The target is holo-[acyl-carrier-protein] synthase from bacteria.

Target sequence: MFSVGTDIVAISRISEELAERILSEEEKKIYNSFKSVKRKKEFVAGRFAAKEAFIKAYGEKNLDFKKIEFLKDENGKPIPGKKLKKLLNDIELQVSISHEKEYAIAVVIVLRRDEK

Starting nanobody sequence: QVQLVESGGGLVQAGDSLRLSCAASGRTNLNDADGWFRQALGKEREFVAVIQLIFLENYYTDSVKGRFTISRDNAKNTVYLQMNSLKPEDTAVYYCARGRGSSTRPYLREEEVDYWGQGTQVTVSS

Predicted starting complex, target first:
Amino acid sequence: MFSVGTDIVAISRISEELAERILSEEEKKIYNSFKSVKRKKEFVAGRFAAKEAFIKAYGEKNLDFKKIEFLKDENGKPIPGKKLKKLLNDIELQVSISHEKEYAIAVVIVLRRDEK
Amino acid sequence: QVQLVESGGGLVQAGDSLRLSCAASGRTNLNDADGWFRQALGKEREFVAVIQLIFLENYYTDSVKGRFTISRDNAKNTVYLQMNSLKPEDTAVYYCARGRGSSTRPYLREEEVDYWGQGTQVTVSS
């Protein structure tokens, strides 16, 4: 069985305080690699959207946002980080993030196996 | 599983202040939005104020801006609405509400509310 979550985030609501509250240590390294405030805000908005989309798909409401970690592969595509993989156990996940001037959107697909 | 209990309502005169409290039981998530709605006799329930912890934002309907202040005591799991300079137009049943905060809007819609309190009457005489 698979579940889908989506979220849309207004980039204008992103602050440095929000970044501190939701980004993992590894995500902060990516965040800090950007030179411009605009790119930093886009990154945080995208990751926040992905974390919210995951919560909707996964169905557990009381999750630490920093454990819902999305890093990037060699092509820059978002992938689950180590902390998220530990949370997932036997669950497979696909994620896509897109953004445009004012908004970021994410889609997360979670596949649960019925063997348990 | 979440219960919301309002207190602090009453009868006051125009210009007075009141403080409403909303004690919540059960779990609180970082992305919850806690707020207040009100319903005057013969009217639809309307949004008053909301606090969203994840964005560190408070938002108010226009008619109460500058007079009402929403705040939260995280240790007590309690939300407050300080109502100053009360007017007869503020007479209503006030409802505590908890829902999932919007990632795009600063306010809470009634259909987004997951849990309601039973309401507390505020009456402001002229």

Every complex here is a computed model, and every binding outcome is a prediction from those models rather than a measurement.

## Round 1: Arg100 and Ser103

Honestly, the mutant with Arg100 to Glu and Ser103 to Lys looks like a big step backward in predicted binding. In the binder's CDR3, Arg100 forms a salt bridge with target Glu52, and Ser103 hydrogen bonds to target Asp7. Glutamate would plausibly repel Glu52, and lysine may be too long, but the variant cannot be placed reliably. The starting sequence remains the working design.

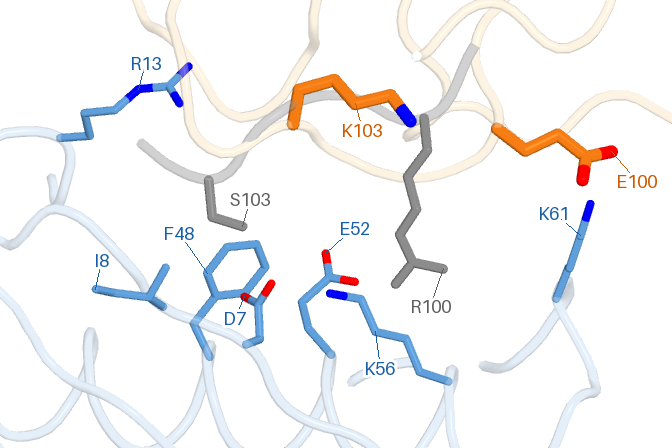
Arg100 to Glu and Ser103 to Lys are overlaid on the earlier pose, with old side chains gray, new ones orange, and target residues including Asp7, Glu52 and Lys56 blue. These views use one predicted model apiece and draw its polar contacts as dashes; the discussion ignores those that don't recur across predictions.

## Round 2: Phe55

What is modeled here is Phe55 to Ile, and it appears to impair binding severely. This CDR2 ring rests against target Arg13, Leu18 and Phe48. The mutant has no dependable pose, but a smaller, branched side chain probably cannot cover the same surface. Phe55 stays.

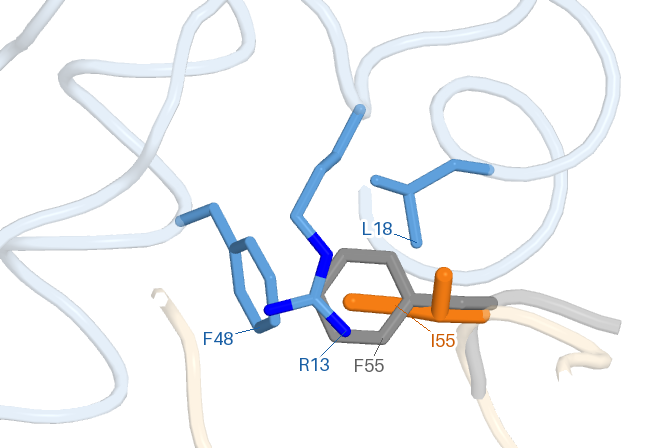
Phe55 to Ile is shown with target Arg13, Leu18 and Phe48.

## Round 3: Ile54 and Arg105

Ile54 to Val with Arg105 to Thr: a worse binder by prediction. Binder Ile54 sits against target Leu18, Phe48 and Phe65, while Arg105 hydrogen bonds through its backbone to target Arg13. Valine may underfill that hydrophobic patch, though the new pose is uncertain and either edit could be responsible. Neither is kept.

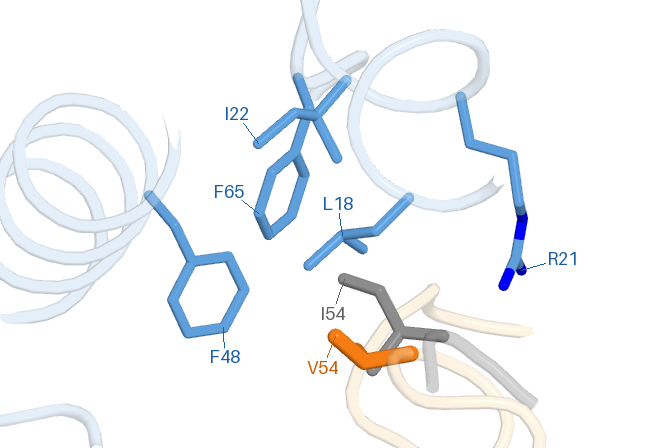
Ile54 to Val is shown among target Leu18, Phe48 and Phe65.

## Round 4: Ile54 and Ser103

Introduced into the working design, Ile54 to Met and Ser103 to Lys produce a large loss in predicted binding. Methionine puts a flexible chain on the hydrophobic patch, and lysine replaces a compact partner for target Asp7. Its second appearance in a heavy loss makes lysine suspect, but there is no trustworthy pose to check. Both are dropped.

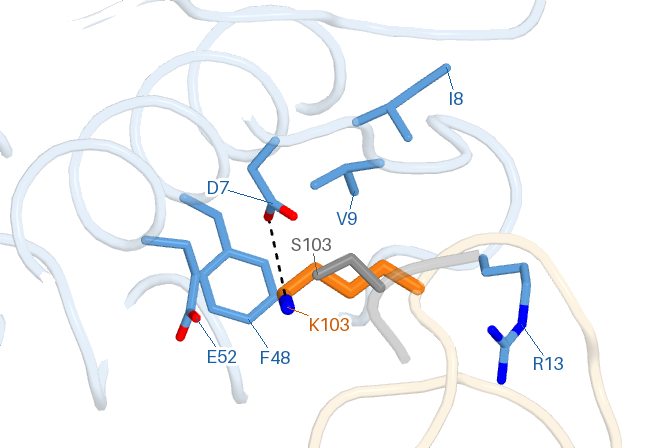
Ser103 to Lys is shown near target Asp7, Val9 and Glu52.

## Round 5: Thr104

Here's the takeaway for Thr104 to Ser: predicted binding improves. In CDR3, threonine touches target Ile8, Val9, Ala10 and Tyr103, whereas serine touches only Ile8 and Tyr103. Losing a methyl while keeping the hydroxyl may let the loop sit more comfortably against these strands, even with less contact. Ser104 joins the working design.

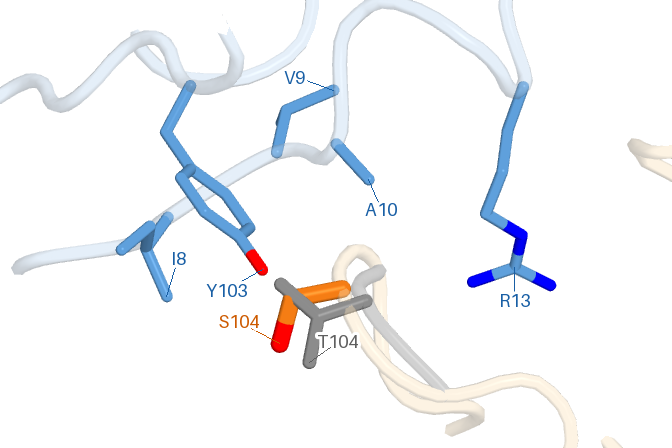
Thr104 to Ser is shown beside target Ile8, Val9, Ala10 and Tyr103.

## Round 6: Asn31 and Ser104

Set against the working design, Asn31 to Gly with Ser104 to Gly is predicted to underperform. In CDR1, Asn31 hydrogen bonds to target Glu52 and leans on target Phe65; glycine only grazes Phe65. Gly104 trades packing against target Ile8 and Tyr103 for a backbone hydrogen bond with Ile8. That bond apparently cannot offset the missing side chains, and neither edit stays.

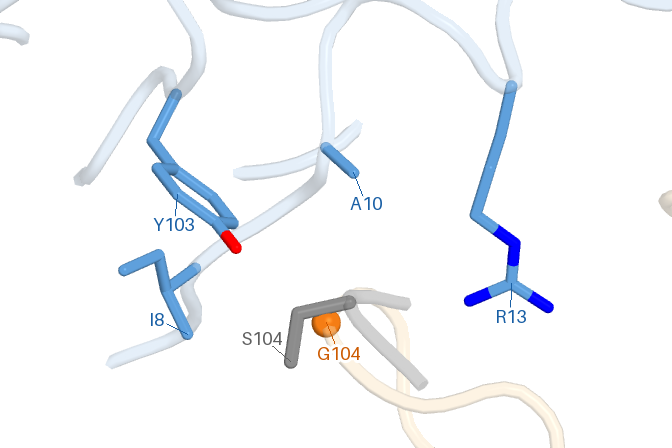
Ser104 to Gly is shown with target Ile8 and Tyr103.

## Round 7: Asn31 and Ser104

The mutant with Asn31 to His and Ser104 to Thr honestly looks like a step backward in the model. Histidine keeps the bond to target Glu52 but leaves target Phe65. Threonine regains target Val9, yet it reverses the round 5 gain, so histidine need not be the cause. Both are set aside.

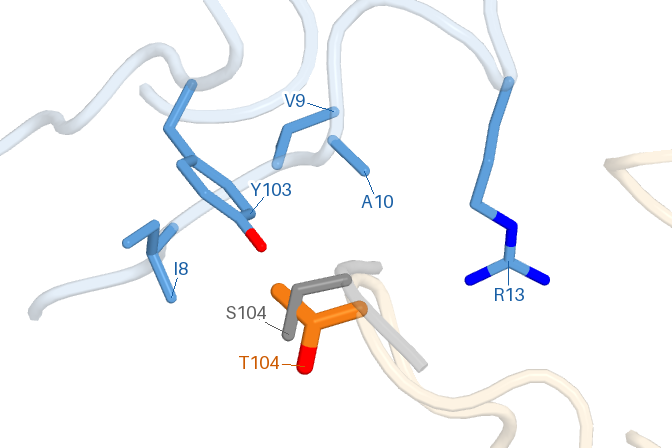
Ser104 to Thr is shown against target Ile8, Val9 and Tyr103.

## Round 8: Arg27 and Ile54

The modeled pair is Arg27 to Gly and Ile54 to Leu, and it appears to impair binding. Glycine gives up a CDR1 contact with target Asn62. Leucine still meets target Leu18, Phe48 and Phe65, but loses target Ile22 and the backbone hydrogen bond to target Arg21. Shape may matter here as well as hydrophobicity. The working design is unchanged.

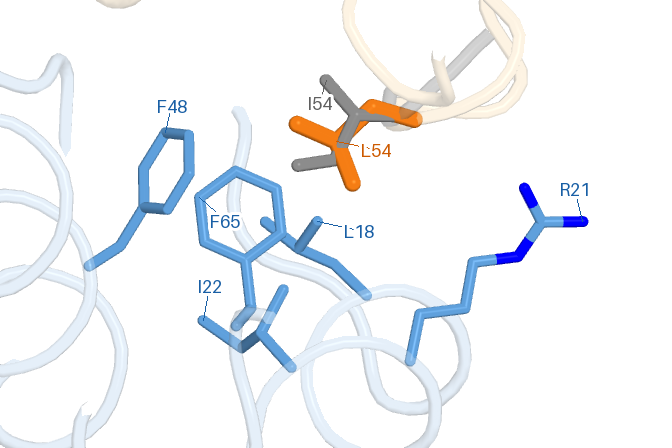
Ile54 to Leu is shown among target Leu18, Arg21, Ile22, Phe48 and Phe65.

## Round 9: Ile54 and Ser103

Ile54 to Pro with Ser103 to Tyr: a much worse predicted binder. Both original residues make backbone hydrogen bonds, Ile54 to target Arg21 and Ser103 to target Ala10 and Arg13. Proline could distort CDR2 and tyrosine could crowd CDR3, though no convincing pose emerges to confirm either. Both are discarded.

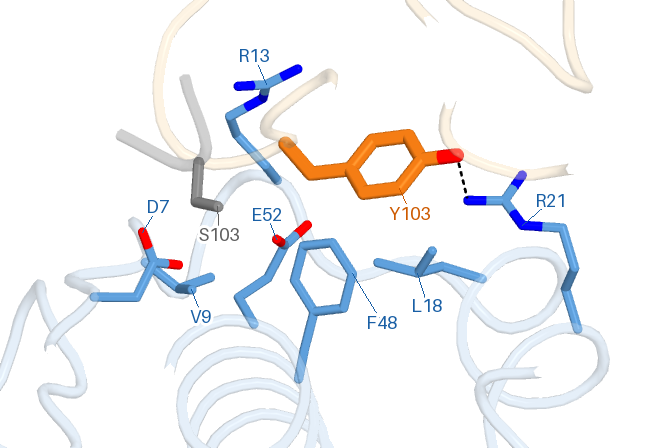
Ser103 to Tyr is shown near target Asp7, Val9, Arg13 and Phe48.

## Round 10: Leu30 and Pro106

Placed in the working design, Leu30 to Ile and Pro106 to Asp produce a steep loss in computed binding. Isoleucine preserves the contacts with target Arg21 and Phe65. Aspartate loses proline's faint touch on target Arg13, and neighboring Arg105 loses its backbone bond to that residue, although binder Phe55 picks up target Val9. Proline may be holding CDR3 in shape. Neither edit carries forward.

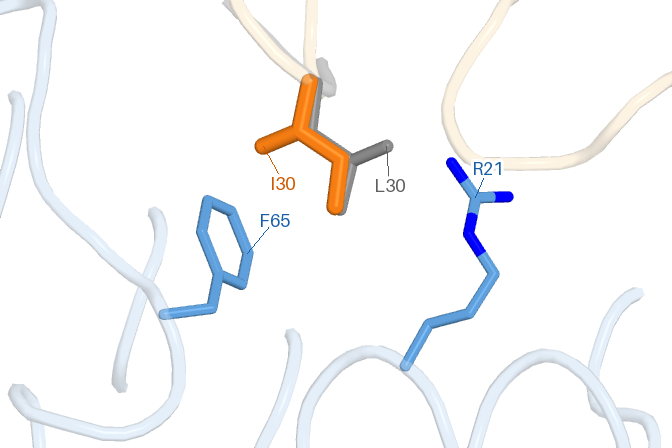
Leu30 to Ile is shown with target Arg21 and Phe65.

## Round 11: Asn29 and Leu56

The takeaway for Asn29 to Phe with Leu56 to Ser is that modeled binding improves. Asn29 hydrogen bonds to the backbone of target Lys61; phenylalanine instead lies against Lys61 and Asn62, while binder Arg27 stops packing there. Leu56 merely rests on target Glu17 and Arg21, whereas serine hydrogen bonds to both, which seems a better match for that charged helical surface. Either edit could supply the gain, and both enter the working design.

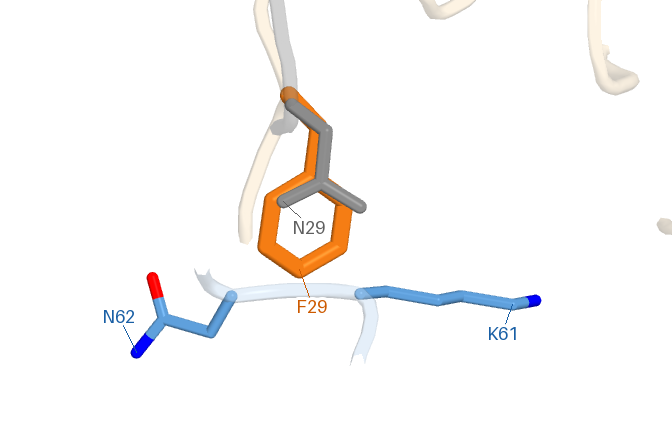
Asn29 to Phe is shown beside target Lys61 and Asn62.

## Round 12: Ser104 and Pro106

Ser104 to Ile with Pro106 to Gly falls far short of the working design in predicted binding. Isoleucine still meets target Ile8 and Tyr103 but loses a backbone bond that Ser104 makes to Ile8 in the current model. Gly106 has no stable contact, and binder Asn31 loses its bond to target Glu52. Extra bulk and a looser loop may shift the whole fit. Both are dropped.

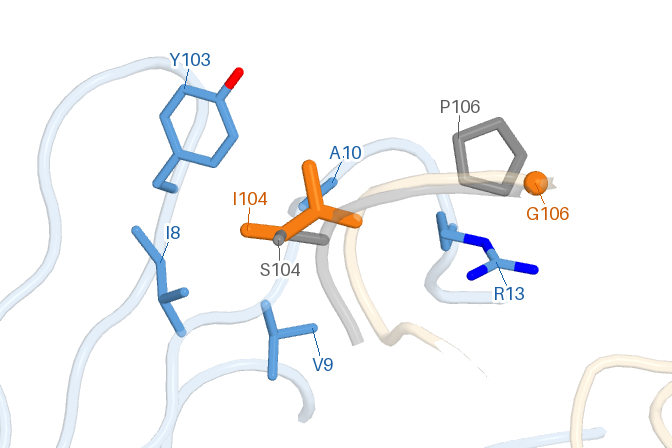
Ser104 to Ile and Pro106 to Gly are shown with target Ile8, Arg13 and Tyr103.

## Round 13: Gln52 and Ser103

Honestly, Gln52 to Arg with Ser103 to Asn looks like an improvement in predicted binding. Asparagine keeps serine's contacts, including the hydrogen bond to target Asp7, and its amide adds one to target Glu52. Binder Gln52 only brushes target Arg13, and arginine puts a like charge beside it, which offers no obvious benefit. Asparagine is the likelier contributor, though it is not tested alone. Both are carried forward.

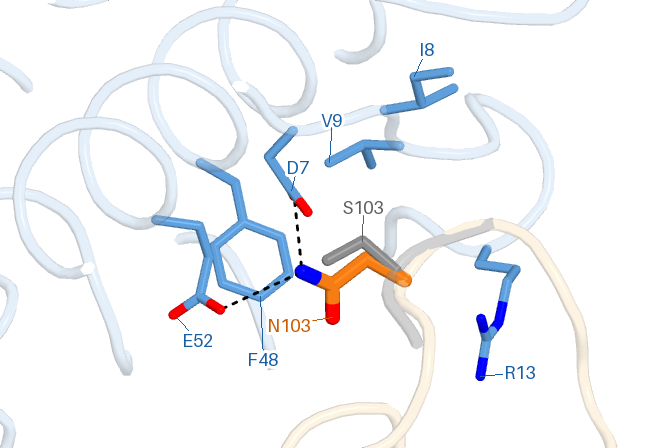
Ser103 to Asn is shown with target Asp7, Val9, Phe48 and Glu52.

## Round 14: Ser56 and Ser104

This time the model has Ser56 to Thr and Ser104 to Gln, which appear to weaken binding sharply. Threonine keeps the hydrogen bond to target Arg21 but loses the one to Glu17. Glutamine touches target Ile8 and Tyr103 just as serine does, so any penalty for its size is not evident in the contacts. Both serines stay.

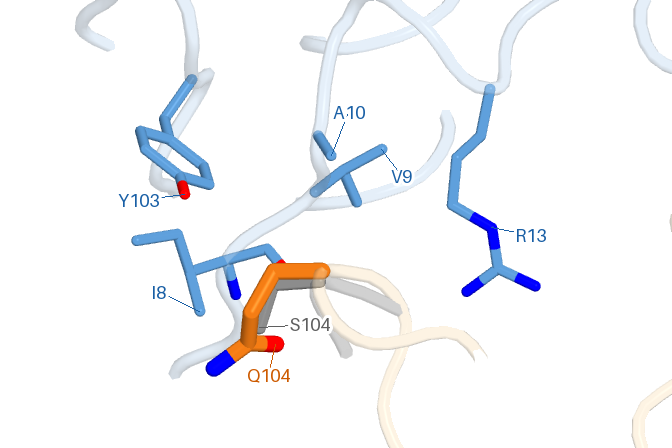
Ser104 to Gln is shown against target Ile8 and Tyr103.

## Round 15: Glu57

Glu57 to Asp: a worse binder, as computed. The salt bridge from CDR2 to target Arg13 survives, but the packing against Arg13 goes, as does binder Asn103's backbone bond to it. Charge alone seems insufficient, and glutamate's extra reach may help position the arginine. Glu57 stays.

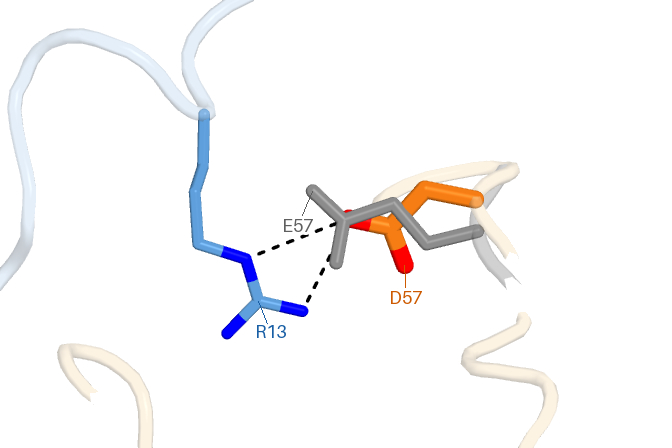
Glu57 to Asp is shown beside target Arg13.

## Round 16: Leu30 and Glu57

Added to the working design, Leu30 to Phe and Glu57 to His produce a large drop in expected binding. Phenylalanine keeps target Arg21 but loses target Phe65. Histidine gives up the salt bridge to target Arg13 and finds no steady partner. Binder Asn103's bond to Arg13 and binder Asp114's salt bridge to target Lys61 also vanish, suggesting wider disruption. Neither edit is kept.

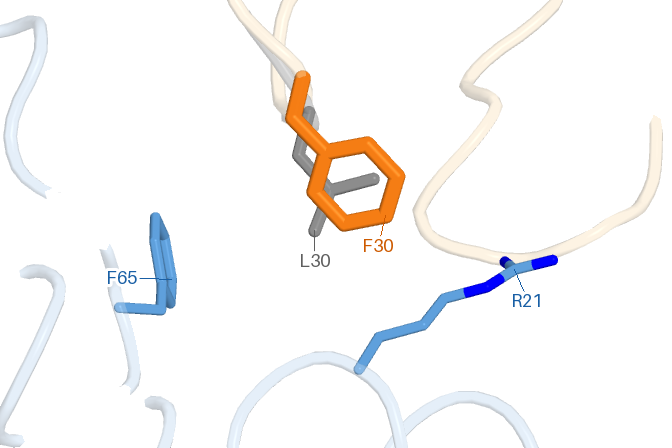
Leu30 to Phe is shown with target Arg21 and Phe65.

## Round 17: Ser56 and Asn103

Here's the takeaway for Ser56 to Leu with Asn103 to Ser: predicted binding deteriorates badly. These reversions remove the hydrogen bonds from position 56 to target Glu17 and Arg21, and from position 103 to target Glu52. Since binder Phe29 and Arg52 are still present, at least one of Ser56 and Asn103 appears to matter a great deal. Both remain in the working design.

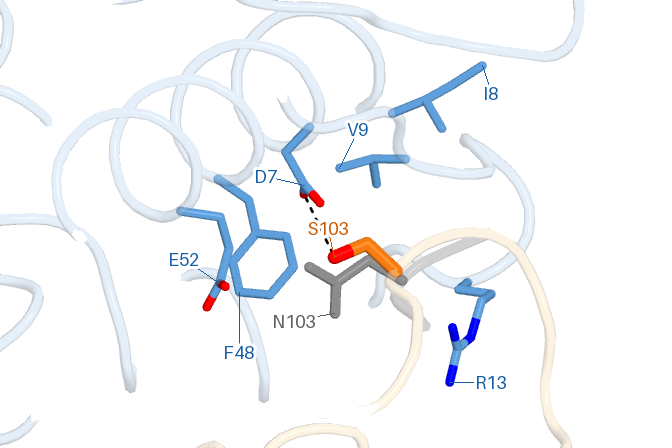
Asn103 to Ser is shown near target Asp7, Phe48 and Glu52.

## Round 18: Asp114

Compared with the working design, Asp114 to Phe is predicted to underperform by a wide margin. This CDR3 aspartate forms a salt bridge with target Lys61, which an uncharged ring cannot replace. That is the likely cost, although the mutant's pose is unresolved. Asp114 stays.

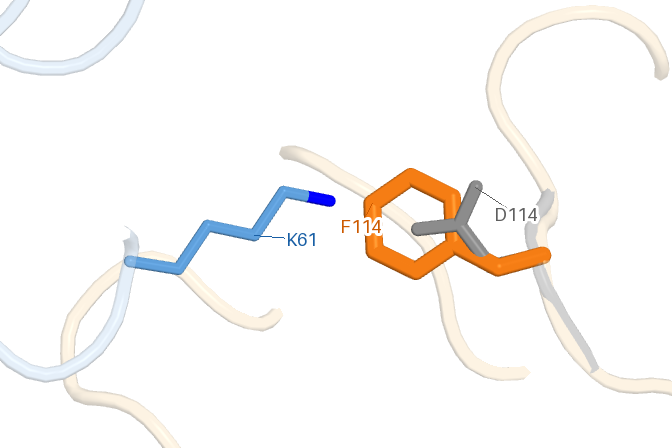
Asp114 to Phe is overlaid on the earlier pose beside target Lys61.

## The final design and what the target wants

The best design is the one from round 13, predicted to bind far better than the start and with a confidently modeled interface. It carries Asn29 to Phe, Gln52 to Arg, Leu56 to Ser, Ser103 to Asn and Thr104 to Ser.

Final sequence: QVQLVESGGGLVQAGDSLRLSCAASGRTFLNDADGWFRQALGKEREFVAVIRLIFSENYYTDSVKGRFTISRDNAKNTVYLQMNSLKPEDTAVYYCARGRGSNSRPYLREEEVDYWGQGTQVTVSS

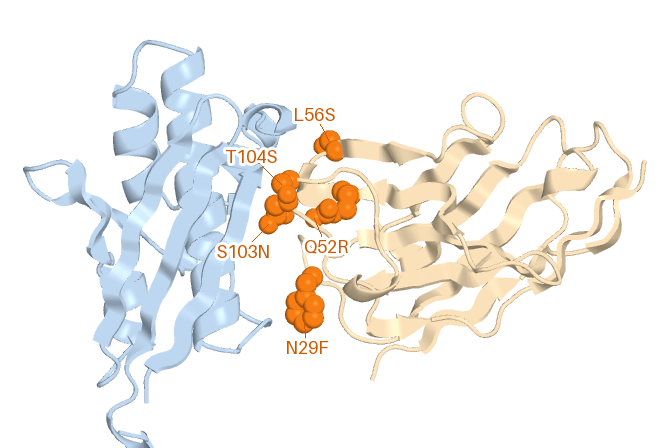
The final complex shows the target in pale blue, the binder in pale orange, and side chains that differ from the start as orange spheres.

The predictions favor a hydrophobic center, with binder Ile54 and Phe55 on target Leu18 and Phe48, and binder Leu30 and Asn31 against target Phe65. Around it they favor matched charges: binder Glu57 with target Arg13, Arg100 with target Glu52, and Asp114 with target Lys61.

They also favor compact polar side chains: Ser56 bonding to target Glu17 and Arg21, Asn103 bridging target Asp7 and Glu52, and Ser104 beside target Ile8. Binder Phe29 and Arg52 arrive only with other edits, so their own value is unsettled.

Single edits argue against replacing the ring at binder position 55 with isoleucine, shortening the acid at 57, or swapping the acid at 114 for a ring. Paired edits suggest, less firmly, avoiding bulky residues at 103 and 104, reshaping Ile54, reversing the charge at 100, and replacing Pro106.